The target is the transcription factor FapR.

Target sequence: MKKYSKKDRQMKLQVAIEENPFITDEQLAEKFGVSVQTIRLDRVALSIPELRERIKHVASVNYADAVKSLPIDEVIGEIIDIQLSKSAISIFDVRSEHVFKRNKIARGHHLFAQANSLATAVIPNEIALTTQATVRFVRSVNEGERIIAKAKVRPATDNRAITIVDVKSYVGDEIVLKGKFEMYHATQK

Starting binder: SKDKKLKVLVFLEAKDKDGNERTKEVIFDDEKDDLAALGKAMDDLIGDNVGTELTLKFYYFIE

None of these binders was made or assayed, so every structure and every effect on binding described here is a prediction.

## Design 1

D43->P, T52->Y, L54->F and L56->Q made the starting binder much less likely to bind, by the model. No reliable bound structure emerged, so only the old contacts offer clues.

The binder's D43, in helix 1, had formed a salt bridge with target R107 and hydrogen bonds to the backbone of G108 and H109 and to the H109 side chain. Proline cannot do this and tends to disrupt helices. The binder's T52, L54 and L56 lay in strand 3, which paired with the target strand running from T130 to F137. The two leucines also rested against target F137 and F112, so extra bulk or a polar amide there may have added to the damage. The starting binder remained the template, the design on which the next substitutions were made.

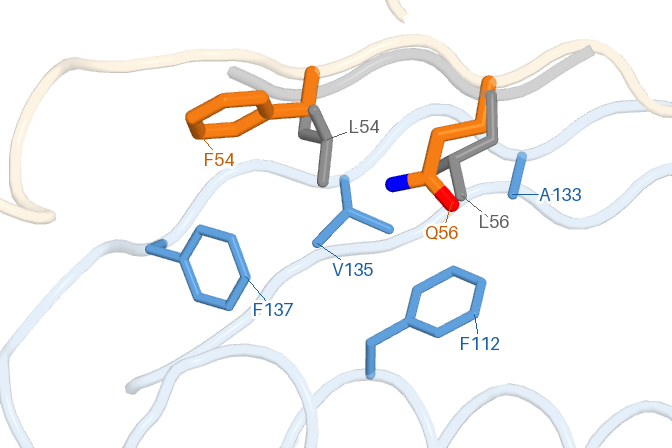
L54->F and L56->Q are shown near target F112, A133, V135 and F137, with old side chains in gray, new ones in orange and target residues in blue. Dashes in these pictures mark polar contacts in a single prediction; the text counts only contacts that most of the models share.

## Design 2

The calculation disfavored T52->F, E53->G, L56->F and F58->Y, all in strand 3. The binder's F52 and Y58 kept the backbone pairing, and F56 reached target A133 and V135 as well as F112. G53, however, gave up the contact with target T134, and glycine generally makes a poor strand residue.

The binder also shifted. Its helix gained some hydrophobic contacts, but D43 lost its hydrogen bonds to the backbone of target G108 and H109, which may have outweighed them. The template was unchanged.

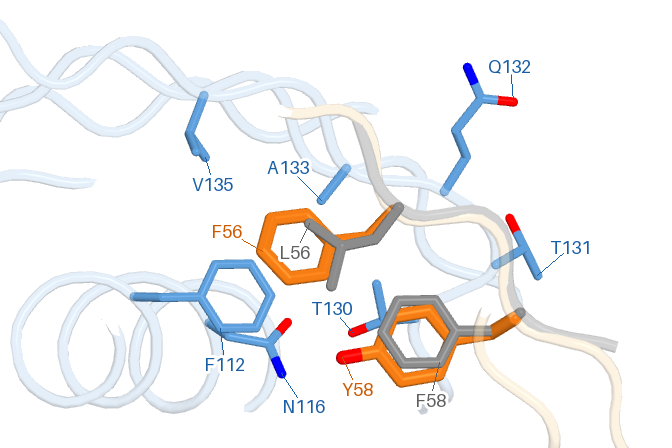
L56->F and F58->Y are shown with target F112, T130, T131, A133 and V135.

## Design 3

G47->W, E53->W and T55->Q were predicted to be very harmful and were dropped. In the binder's loop, W47 only grazed target F100, as the glycine had. On the strand, Q55 remained peripheral, while W53 added target R136 to the existing T134 contact.

The binder moved, and although its loop found new contacts, D43 lost its hydrogen bonds to target G108 and H109. A tryptophan may not suit a loop shape that glycine allows, but this design did not separate that effect from the others.

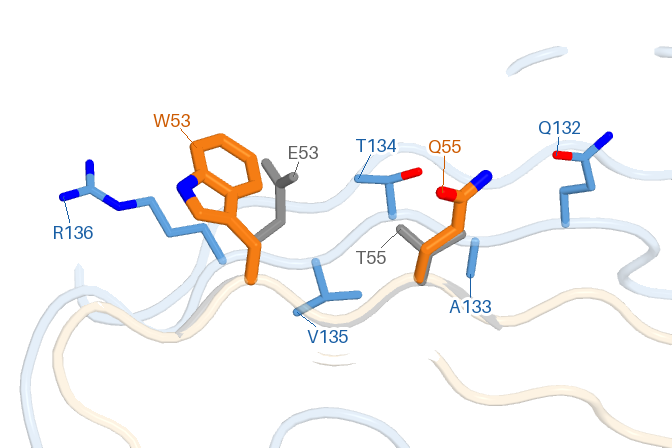
E53->W and T55->Q are shown beside the target strand from Q132 to R136.

## Design 4

For M42->V, E53->D, L54->V and K57->S, the predicted effect was strongly negative. The binder's M42 had lain against target H109 and F112, whereas V42 touched F137 instead. V54 kept its backbone bond to target V135 but no longer reached F137, and S57 largely lost the lysine's contact with target Q132.

D53 did gain a salt bridge with target R136. Still, the binder shifted and D43 lost its bond to the target H109 side chain. The shorter side chains probably left the hydrophobic center of the interface underfilled, and none was retained.

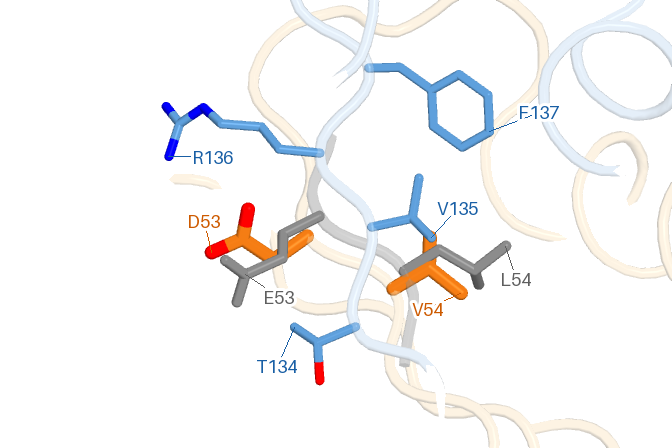
L54->V and E53->D are shown with target T134, V135, R136 and F137.

## Design 5

With D43->E, E53->H and L56->F, the binder was less likely to bind, by the model. Its E43 preserved the salt bridge with target R107 and touched F100, but lacked the aspartate's hydrogen bonds to G108 and H109. This suggests that charge alone was not enough and that the carboxylate had to sit at the right distance from the helix.

On strand 3, H53 traded target T134 for R136, and F56 again spread over target F112, A133 and V135. In the shifted complex, the binder's M42 came away from F112. The template stayed as it was.

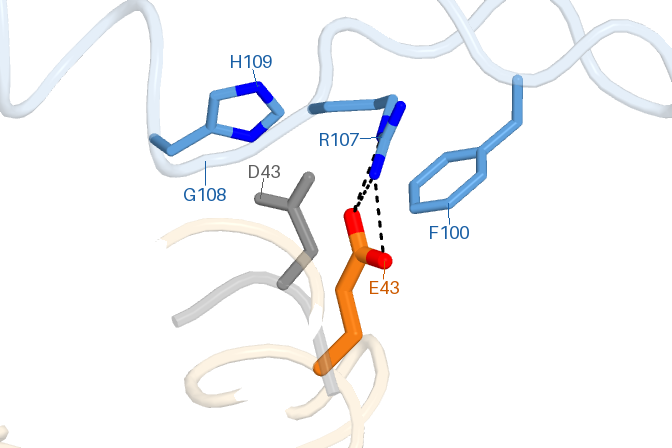
D43->E is shown among target F100, R107, G108 and H109.

## Design 6

M42->L, G47->K, L56->F and Y60->Q were heavily disfavored, and the calculation could not place the binder with any certainty. The binder's Y60 had rested on target L129 and T130 and hydrogen-bonded to the T130 backbone, a role that glutamine may have filled poorly.

The other substitutions altered both binder residues that touched target F112 and put a positive charge in the loop, near the binder's salt bridge to target R102. Any of these could have contributed, and all were discarded.

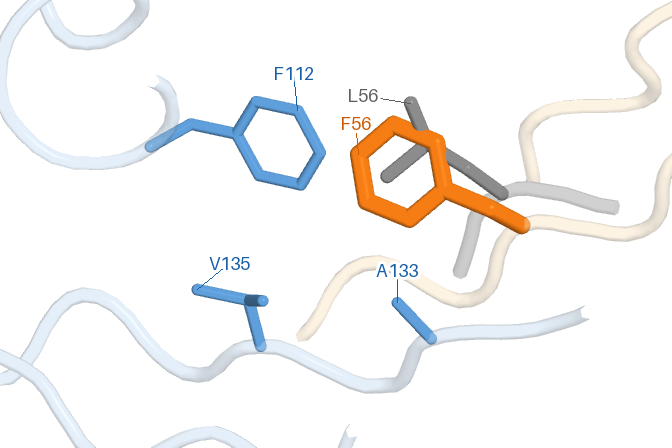
L56->F is shown with target F112, A133 and V135.

## Design 7

The predicted effect of M42->A, D43->V, D48->L and E53->Q was negative by a wide margin. The binder's A42 made no lasting contact, and V43 lost the polar network around target R107 to H109. In the loop, the binder's D48 had formed a salt bridge with target R102, hydrogen-bonded to N103 and leaned on I105. L48 did none of this.

Both V43 and L48 settled against target F100 as the binder shifted, while Q53 still touched target T134. Hydrophobic contact with F100 seemed a poor exchange for the aspartates' interactions, and the starting binder was kept.

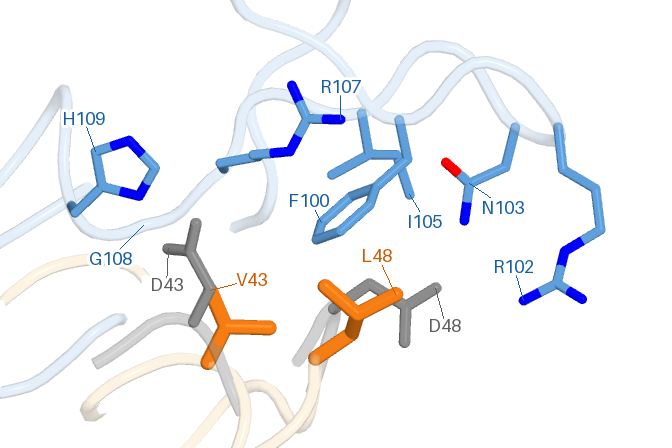
D43->V and D48->L are shown with target F100, R102, N103 and R107 to H109.

## Design 8

M42->I, I46->V and N49->G were predicted to be helpful. In helix 1, the binder's I42 kept the methionine's contacts with target H109 and F112, and V46 stayed against target F137 while letting go of G108. In the loop, G49 brushed F137, where the asparagine had made no lasting contact, and the neighboring D48 picked up target F100.

These small differences do not clearly explain the gain. Isoleucine may have covered the same surface with less flexibility, or glycine may have eased the turn into strand 3. This design became the template, with all three substitutions.

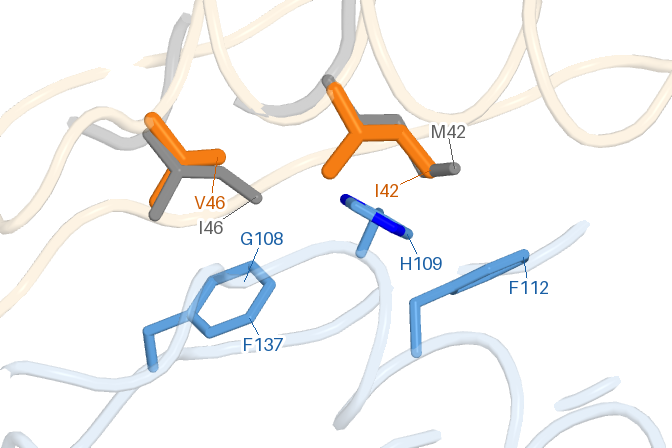
M42->I and I46->V are shown with target G108, H109, F112 and F137.

## Design 9

G51->A, L54->M and L56->F left the binder far less likely to bind than the new template, by the model. At the start of strand 3, the binder's G51 had made a backbone hydrogen bond with target F137, and A51 lost it. Nearby, the binder's V50 came away from target R139.

M54 kept the leucine's contacts, and F56 again touched more of the target than leucine had. The clearest loss was therefore at position 51, where even a methyl group may obstruct the strand pairing, though that substitution was not tried alone. None of the three was carried forward.

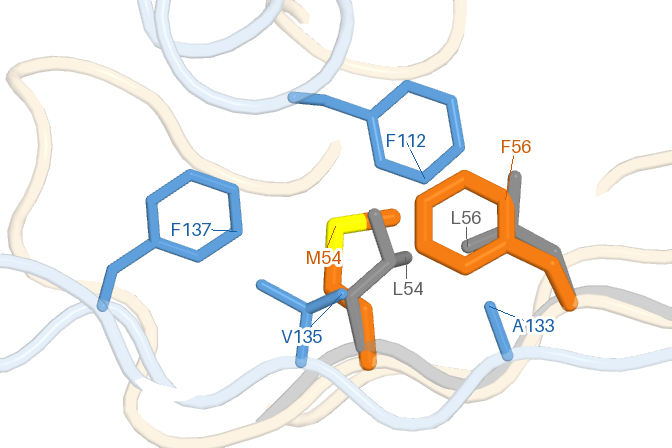
L56->F and L54->M are shown against target F112, A133, V135 and F137.

## Design 10

The calculation strongly disfavored D43->L, L54->T and L56->E. The binder's L43 still lay against target R107 and H109, but its side chain could not form hydrogen bonds. T54 lost the contact with target F137, and E56 put a charge against the ring of target F112. The binder's D48 also lost its salt bridge with target R102.

The backbone bonds at positions 54 and 56 survived, which suggests that strand pairing could not make up for mismatched side chains. Design 8 remained the template.

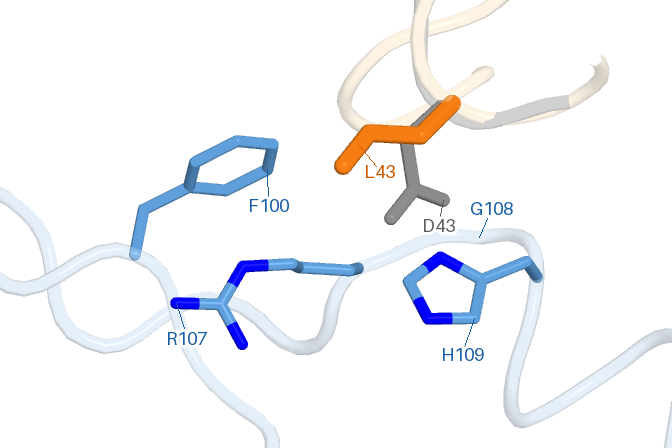
D43->L is shown with target F100, R107, G108 and H109.

## Design 11

G39->N, V50->D, T52->V and K57->R had a positive predicted effect. In helix 1, the binder's N39 met target H109, which glycine had only skimmed. On strand 3, R57 added a hydrogen bond to target Q132, and V52, a good strand former, kept the backbone bond to target F137.

D50 made less direct contact with target R139 and S140 than valine had. The loop around it, however, gained backbone hydrogen bonds, from the binder's D48 to S140 and from G49 to R139 and S140. A better-seated loop is a plausible reason for the gain, though no single substitution can be credited. All four went into the template.

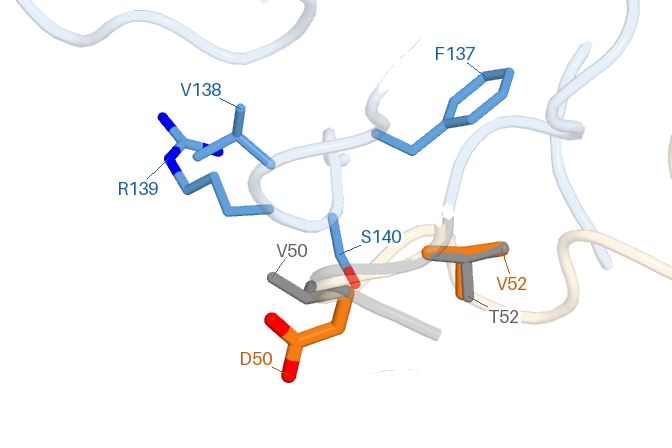
V50->D and T52->V are shown beside target F137 to S140, with the old binder laid onto the new pose.

## Design 12

D43->K, T55->L and F58->Y were predicted to be harmful. The binder's K43 placed a positive charge beside target R107 and lost the aspartate's salt bridge and hydrogen bonds, which was the most likely cause. On the strand, L55 gained contact with target Q132, while Y58 lost the phenylalanine's contact with target F112. Design 11 stayed as the template.

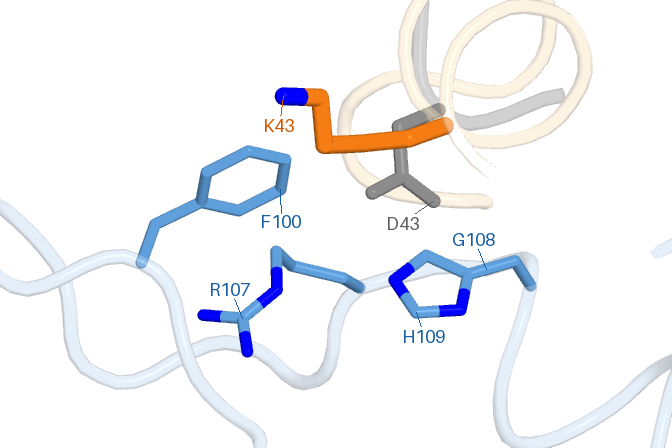
D43->K is shown near target F100, R107, G108 and H109.

## Design 13

By the model, L12->M, L38->F and I62->Y left the chance of binding about the same. Binder position 12, in strand 1, stayed clear of the target. F38 in helix 1 gained a contact with target F112, while Y62, at the end of strand 3, lost the isoleucine's contact with target A66. These effects may have canceled, or both may have been minor. The substitutions were not adopted.

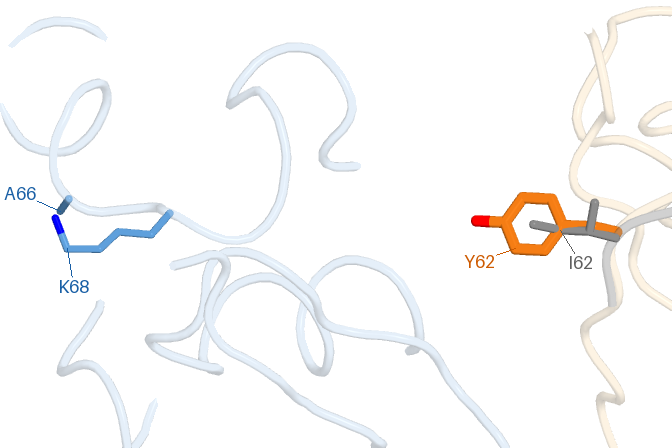
I62->Y is shown with target A66 and K68.

## Design 14

I27->L, K40->D and Y59->N were predicted to be harmless, though no improvement. Binder positions 27, in strand 2, and 40, in helix 1, had no lasting target contact before or after. The binder's Y59 had only brushed target K56, so asparagine presumably had little to lose there. The template did not change.

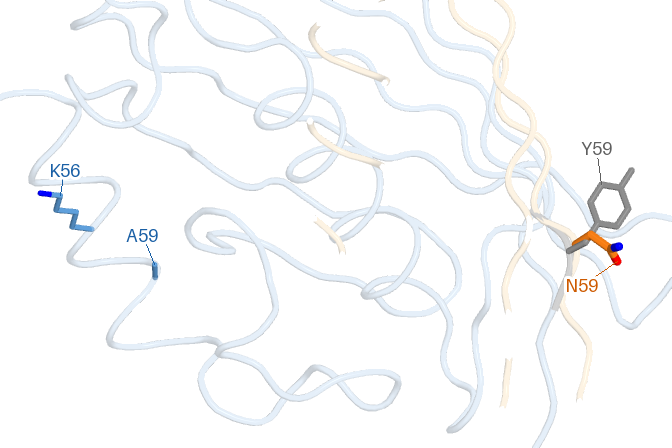
Y59->N is shown near target K56 and A59.

## Design 15

The calculation neither favored nor disfavored D18->H, D29->S and A36->R. These binder positions, in a loop, strand 2 and helix 1, made no persistent contact with the target in either form, which probably explains why their charges could change without consequence. They were not kept.

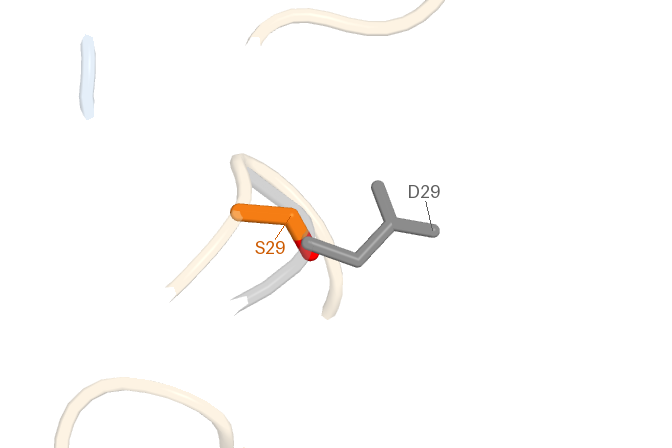
D29->S is shown, with no target residue close enough to be drawn.

## What the predictions favor

Design 11 was the best overall and gave a confidently predicted interface. It carried G39->N, M42->I, I46->V, N49->G, V50->D, T52->V and K57->R.

Final binder: SKDKKLKVLVFLEAKDKDGNERTKEVIFDDEKDDLAALNKAIDDLVGDGDGVELTLRFYYFIE

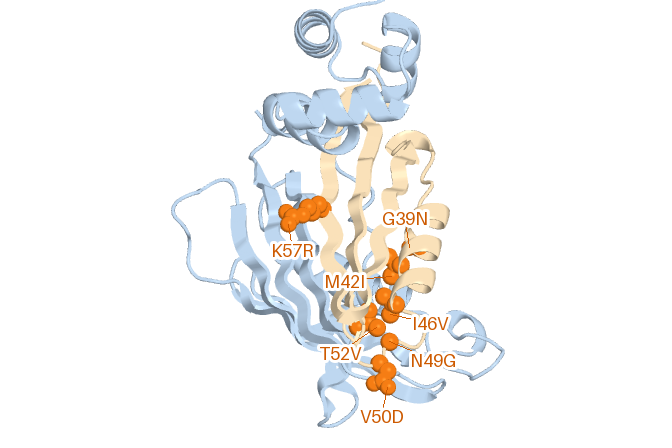
The whole final complex is shown with the target in pale blue, the binder in pale orange and the side chains that differ from the start as orange spheres.

Because substitutions always came in groups, the preferences at single positions are inferences. The predictions favored a binder strand paired with the target from T130 to F137, with a helix alongside covering target H109, F112 and F137. Medium-sized hydrophobic binder residues suited that surface: I42, V46, L54 and L56. Farther along the strand, the favored designs kept the aromatic F58 and Y60 against target L129 to T131, and the best added R57 to hydrogen-bond with target Q132.

On the polar side, the predictions favored the binder's D43, against target R107 to H109, and D48, against target R102 and N103. Every design that replaced D43 fared worse, even with glutamate. The best design also had glycines at binder positions 47, 49 and 51, and a loop whose backbone bonded to target R139 and S140.

The calculations argued against removing either aspartate, shrinking position 42 to valine or alanine, putting polar residues at 54 or 56, and adding side chains at 47 or 51. Extra contact was no guarantee of a predicted gain, since F56 touched more of the target yet appeared only in disfavored designs. Changes away from the interface were tolerated but brought no predicted benefit.